Mutational analysis of a minibinder against a DUF3127 domain-containing protein

The target was a DUF3127 domain-containing protein from the Bacteroidota/Chlorobiota group.

Target sequence: MANAFDITGTIQAIMDTTQVTDTFKKREFVLEIADGNYPQSIKFQVTQDRTALLDNYKLGNQVKVTFNLKGRQFQRKDGTVDYWLNLECWRIESVQAGGPDTGTTDYSQIQPAVAGNISDDLEDLPF

Starting binder sequence: SFHMTKESFFFIMSEFPEDMQEFQRLARQGASREEIRQAFKRFADKADFSDNSAEQMFRHFVKEFLQ

Structure prediction before any mutation:
Amino acid sequence: MANAFDITGTIQAIMDTTQVTDTFKKREFVLEIADGNYPQSIKFQVTQDRTALLDNYKLGNQVKVTFNLKGRQFQRKDGTVDYWLNLECWRIESVQAGGPDTGTTDYSQIQPAVAGNISDDLEDLPF
Amino acid sequence: SFHMTKESFFFIMSEFPEDMQEFQRLARQGASREEIRQAFKRFADKADFSDNSAEQMFRHFVKEFLQ
Repeated sequence: MANAFDITGTIQAIMDTTQVTDTFKKREFVLEIADGNYPQSIKFQVTQDRTALLDNYKLGNQVKVTFNLKGRQFQRKDGTVDYWLNLECWRIESVQAGGPDTGTTDYSQIQPAVAGNISDDLEDLPF
Repeated sequence: SFHMTKESFFFIMSEFPEDMQEFQRLARQGASREEIRQAFKRFADKADFSDNSAEQMFRHFVKEFLQ
């Protein structure tokens, strides 16, 4: 049963590594993912030794990330069950003619494809 | 009825690292198990978790960090 997915996006943020316990650390990052006229800012995380994967990337880099859907549930005060989702990333690869990442101003070097505004205005709902 | 796995406990606490570090600090400073249980209850009340969830988080904490 495969629960692995990938997607391409532009790195929008890289957070610092958080040491949660003595033996567990995580690091979050955000991709901007094209979605017609409504790009999405999607948070991913890496854990443990994979936190170092992000040392090779900078804001503005275009990457393909490979991840699992991780879901958990917990009970709220009113007795209802709430569901949380994490996107657990375990592989990051450059998409551009990708040599090693050397620039801190990569936005000028990476030209996003012009995402056509192919969709009409039906996806203009706020979340 | 709701049952919290060990994985769900760590998942939840990874979203509240400062609270997790506070629980570990209390344990290192010699707080009793009941004092730590009450700390989990206060956290759960603030974060909108049920008392049942608080008790399950506390029991996982005891297993993983106190025994």

All structures and effects on binding were computed predictions, not measurements.

(1) The first candidate carried A47->D; relative to the parent sequence, here the starting design, predicted binding was essentially unchanged. Neither design could be placed reliably on the target, so no contacts were available to interpret the added charge in helix 3. The mutation was not kept.

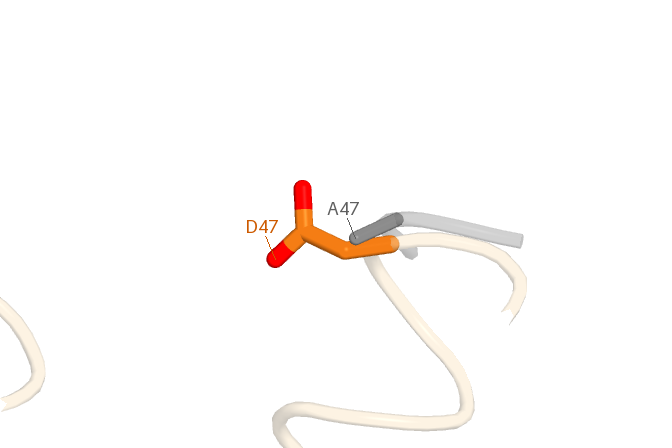
A47->D, with the old side chain gray and the new one orange; target residues, blue in close-ups, were too distant to draw. Throughout, dashed lines are the polar contacts of just the one model drawn; only those that persist from model to model count as bonds in the text.

(2) Relative to the parent sequence, S50->H and S53->E were predicted to favor complex formation. The binder now adopted a defined position. Its loop residue H50 lay against target Q75, their backbones hydrogen-bonded. In helix 4, E53 formed a salt bridge with target R72, touched F74 and hydrogen-bonded to the Q75 backbone. Glutamate offered reach and charge that serine lacked, although the two contributions were not separated. Both mutations were kept.

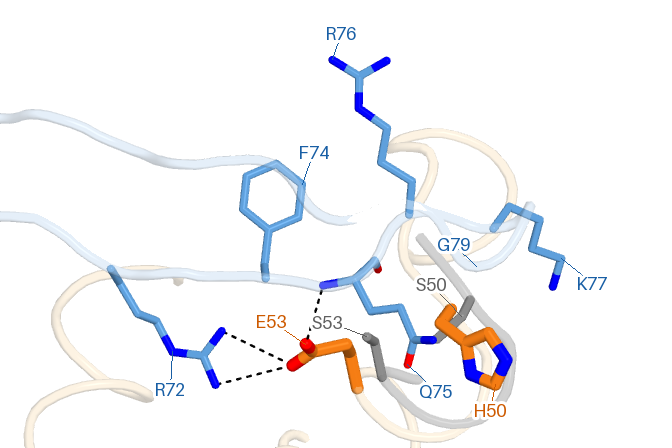
S50->H and S53->E with target R72, F74, Q75, R76 and K77.

(3) Modeling suggested that E7->Q, M20->Q and D48->E greatly loosened binding compared with the parent sequence. No reliable arrangement remained. Previously, binder E7 in helix 1 had grazed target K70, M20 in helix 2 had rested on target V20 and T21, and loop residue D48 had engaged target R76 and the K77 backbone. Lost charge, lost hydrophobic contact or altered loop geometry could each have contributed. All three were discarded.

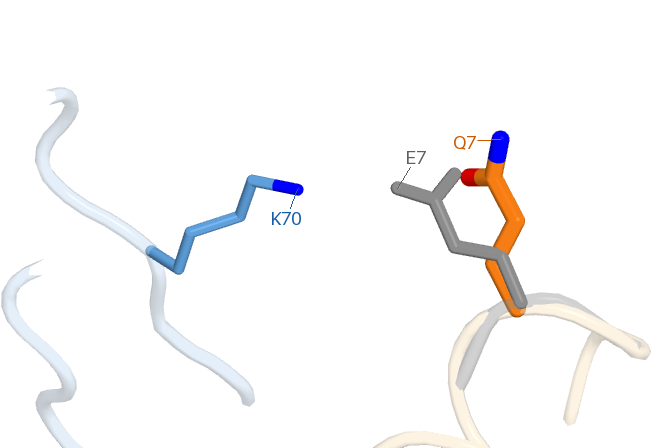
E7->Q beside target K70, with the candidate superimposed on the parent's pose.

(4) With F10->R, S14->M and E15->Q in helix 1, the binder outperformed the parent sequence in the prediction. Binder E15 had paired with target K26 but also sat near target E28; neutral Q15 met target W84 instead, possibly relieving repulsion. M14 preserved the serine's contact with target F24 and its backbone hydrogen bond to K26. F10 had only brushed target T21, and R10 found no stable partner. The three were carried forward together.

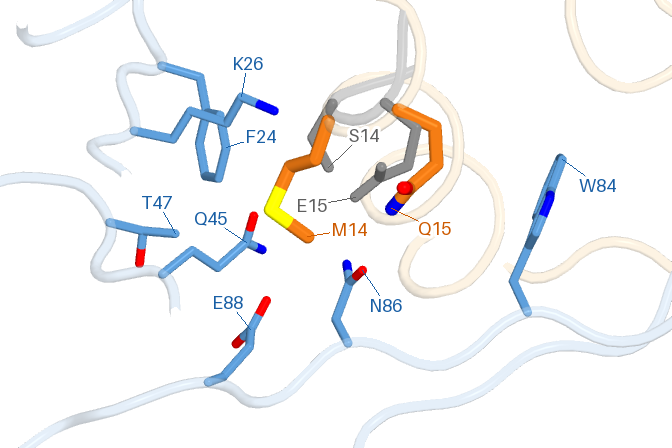
S14->M and E15->Q with target F24, K26, Q45, T47, W84 and E88.

(5) This candidate combined M13->L, P17->A and A47->K; relative to the parent sequence, predicted binding improved. Binder position 13 in helix 1 moved from target T21 to F24, a plausible partner for leucine. Position 17 in helix 2 kept target V20 and exchanged T18 for K26, while K47 made no lasting contact. Binder R10 now reached target F24 and T47, albeit near the like charge of K70, and binder I12 and D48 lost contact with target R72 and R76, respectively. All three mutations were retained, their separate effects unknown.

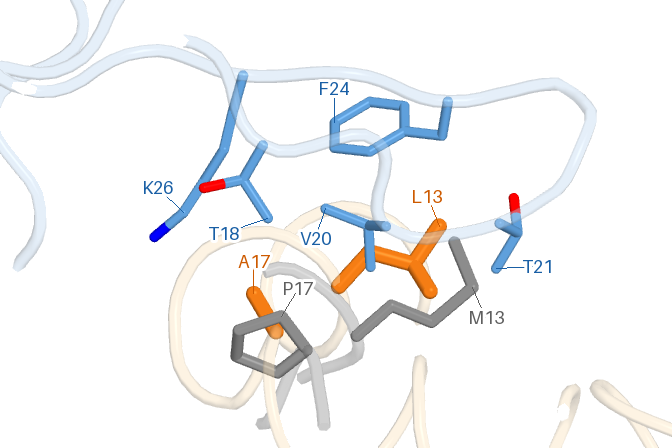
P17->A and M13->L with target T18, V20, T21, F24 and K26.

(6) Relative to the parent sequence, S8->Q, M14->R and M20->W were predicted to disfavor complex formation strongly. Binder M14 had nestled among target F24, Q45, T47 and E88, of which arginine kept only F24. Q8 in helix 1 lacked the serine's hydrogen bond to target R72, and W20 pressed on target V20. The binder shifted, gaining contact with target F127 but separating its E7 from target K70 and its R10 from target F24 and T47. The larger side chains may have crowded the interface. None was kept.

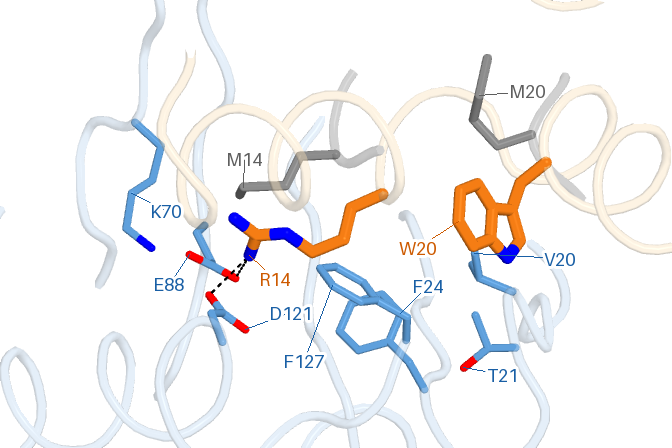
M14->R and M20->W with target V20, T21, F24, K70, E88 and F127.

(7) The modeled complex suggested that M20->F did not appreciably change binding compared with the parent sequence. Phenylalanine, like methionine, merely skimmed target V20, so the ring probably buried little extra surface. Binder I12 regained contact with target R72 without evident benefit, and methionine stayed.

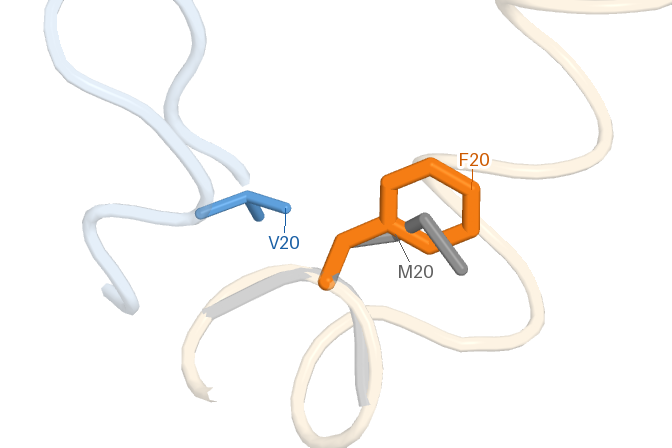
M20->F beside target V20.

(8) With E64->V in place, the binder was predicted to outperform the parent sequence. The glutamate in helix 4 had no steady partner, whereas valine met the target's terminal F127. Binder K6 also gained contact with F127, including a hydrogen bond to its backbone, and binder E7 reached target L122. A nonpolar side chain probably gave the aromatic ring a better surface than a carboxylate had. The mutation was kept.

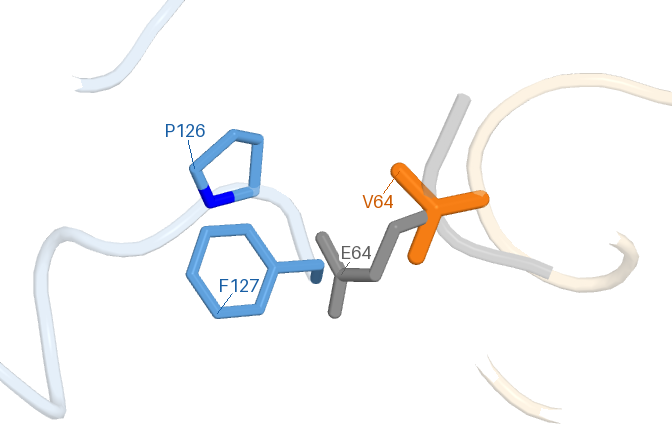
E64->V with target P126 and F127.

(9) The next candidate carried S8->N, I12->L and M20->F; relative to the parent sequence, predicted binding remained about the same. In binder helix 1, N8 still lay against target R72 and L12 against target F74, while F20 stayed at the fringe of target V20. These conservative exchanges apparently preserved the existing fit, and none was adopted.

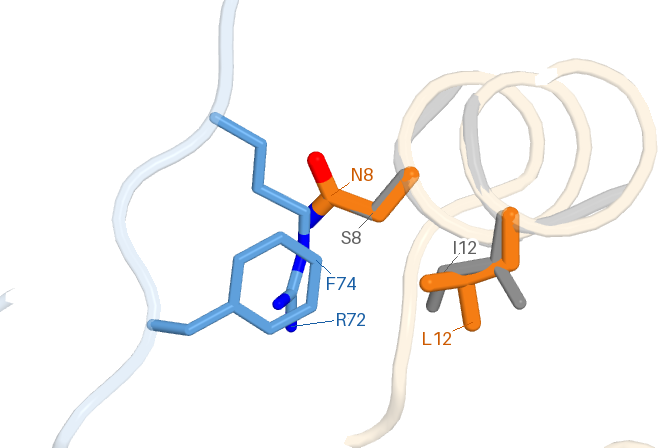
I12->L and S8->N with target R72 and F74.

(10) Relative to the parent sequence, E7->L and R28->E seemed in the model to disfavor complex formation. Binder L7 lost both the salt bridge to target K70 and the contact with L122. In helix 2, the charge reversal replaced a salt bridge to target D22 with neighboring negative charges. Binder R10 also left target L125, and Q24 lost its bond to the target D22 backbone. Either broken ion pair could have explained the decline, and both mutations were dropped.

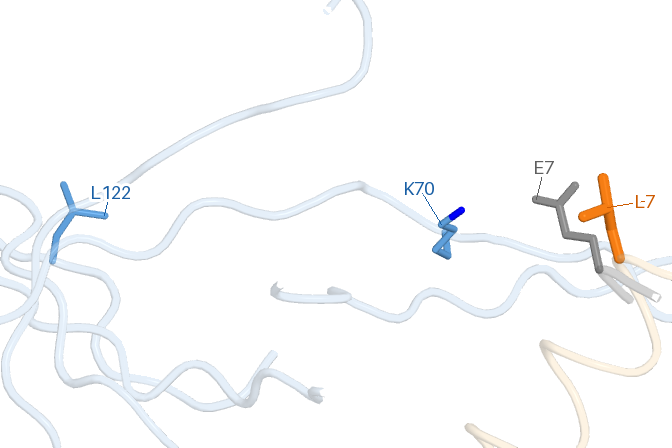
E7->L with target K70 and L122.

(11) Modeling suggested that M4->E, K6->L and I12->D greatly loosened binding compared with the parent sequence. The binder's placement became uncertain. In the parent, loop residue M4 had scarcely reached target R72, but K6 had hydrogen-bonded to target F127 and I12 had covered target F74. Placing a charge against that ring or removing the lysine's amino group was plausibly costly, though neither was tested alone. The parent was retained.

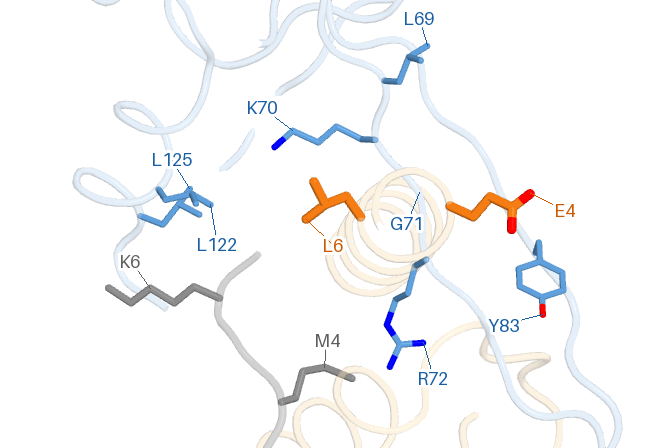
K6->L and M4->E, superimposed on the parent's pose, with target K70, R72, L122 and L125.

(12) With D19->P in place, the binder fell far below the parent sequence in predicted binding. Binder D19 had no persistent target contact, so lost side-chain contacts did not explain why the complex became ill-defined. Proline lacks a backbone amide hydrogen and may have distorted helix 2. It was rejected.

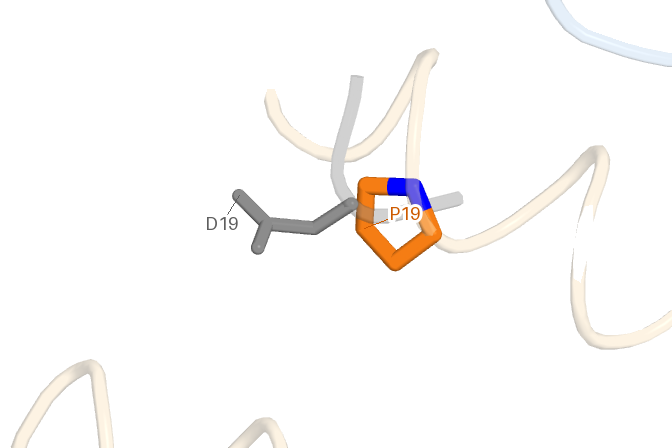
D19->P, with no target residue near enough to be drawn.

(13) This candidate combined I12->L, M20->F and K46->E; relative to the parent sequence, predicted binding held roughly steady. Binder L12 maintained the hydrophobic contact with target F74, and F20 again hardly met target V20. Position 46 in helix 3 had no stable partner with either charge, which probably explained its tolerance. Binder L13 added a contact with target T21, but the mutations were not carried forward.

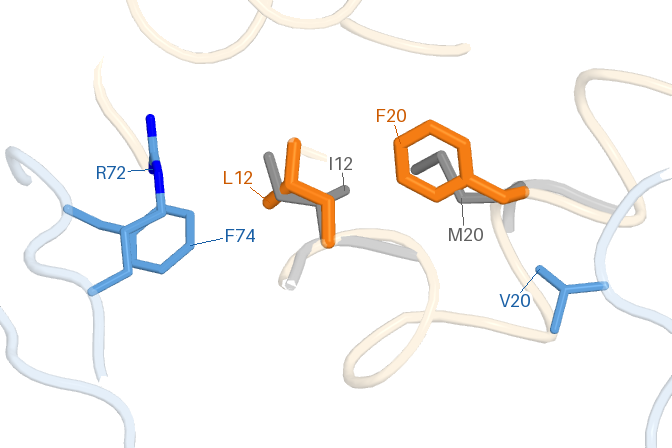
I12->L and M20->F with target V20, R72 and F74.

(14) Relative to the parent sequence, F16->N, R28->N and F49->L were predicted to disfavor complex formation strongly. Binder loop residue F16 had lain against target F74 and W84, whereas the small, polar N16 only grazed W84. N28 reduced the salt bridge with target D22 to a hydrogen bond, and binder R10 and L13 lost target F127. L49, in another loop, retained target F74, W84 and K77. The contacts therefore pointed toward positions 16 and 28, without proving either responsible. None of the mutations was kept.

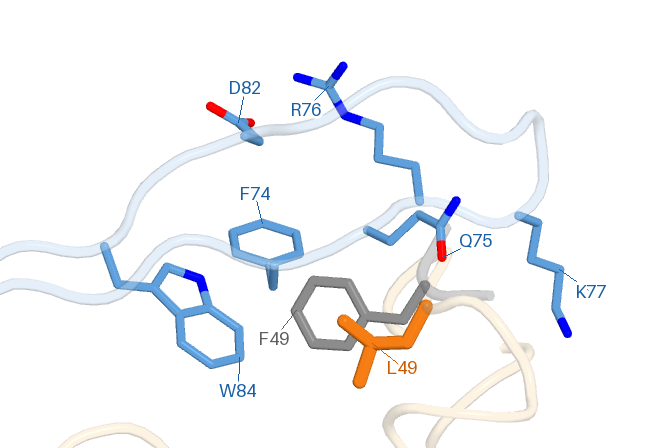
F49->L with target F74, Q75, R76, K77, D82 and W84.

(15) The modeled complex suggested that the reversion M14->S left binding about level with the parent sequence. Serine gave up packing against target F24, Q45, T47 and E88, but kept the backbone bond to K26 and added hydrogen bonds to Q45 and E88, which apparently compensated. This hinted that candidate 4 had owed more to its other mutations, although the surrounding sequence had since changed. M14 stayed.

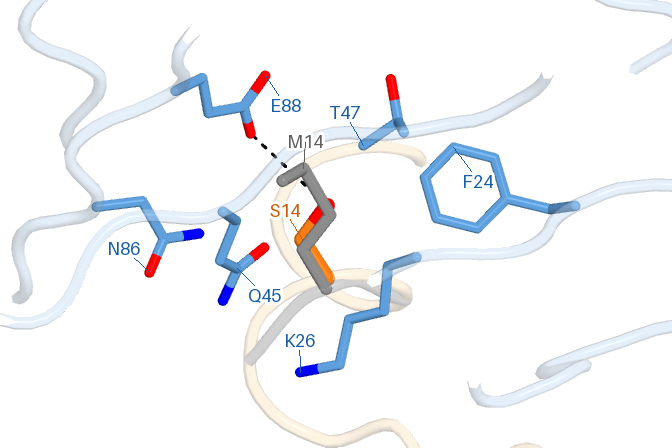
M14->S with target F24, K26, Q45, T47, N86 and E88.

(16) With L13->W in place, the binder underperformed the parent sequence in the prediction. Leucine had fitted between target V20, F24 and F127; tryptophan gained T21 but lost F127. Binder R10 also lost target F127, F16 left target F74, and Q24 moved a hydrogen bond from the backbone of target D22 to that of V20. The indole was probably too bulky for the site, and leucine was retained.

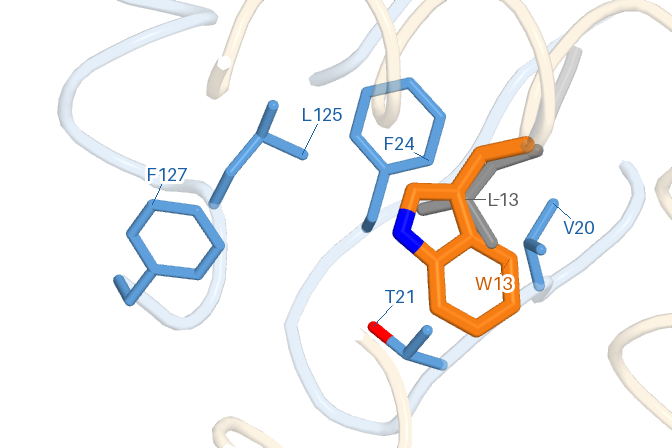
L13->W with target V20, T21, F24, L125 and F127.

The best design was candidate 8, which was predicted to bind far better than the starting design. It carried F10->R, M13->L, S14->M, E15->Q, P17->A, A47->K, S50->H, S53->E and E64->V.

Final binder sequence: SFHMTKESFRFILMQFAEDMQEFQRLARQGASREEIRQAFKRFADKKDFHDNEAEQMFRHFVKVFLQ

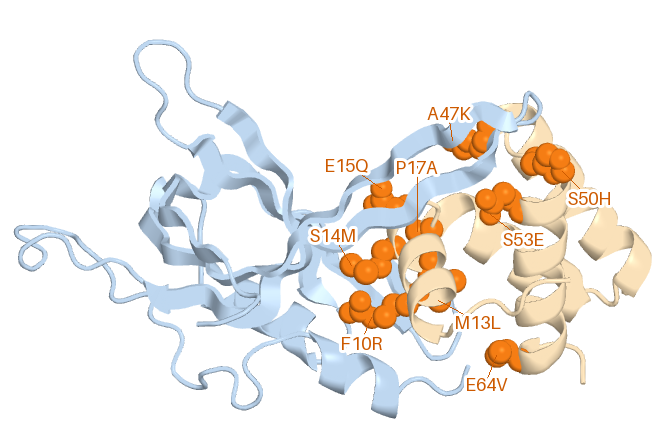
The final complex, with the target pale blue, the binder pale orange and side chains differing from the start as orange spheres.

Overall, the predictions favored nonpolar coverage of two target regions. Binder F11, I12, F16, F49 and M57 covered the strand surface around target F74 and W84, with leucine tolerated at position 12. Binder L13 bridged target V20, F24 and F127, and binder F9, H60 and V64 also met F127. Single mutations supported valine over glutamate at position 64 and leucine over tryptophan at 13.

Around these regions, the favored design matched charges: binder E7 with target K70, R10 with target E88 and D121, R28 with target D22, E53 with target R72, and D45 and D51 with target K77. Binder residues 48 to 50 supplied backbone hydrogen bonds to target Q75 and K77, and binder K6 bonded to the backbone of target F127. Position 14 accepted methionine or serine, and position 20 methionine or phenylalanine. The predictions argued against proline at binder position 19 and great bulk at 13. Less certainly, because the mutations came in groups, they also disfavored arginine at 14, polar replacements at 12 or 16, and loss of the original charges at 6, 7 or 28.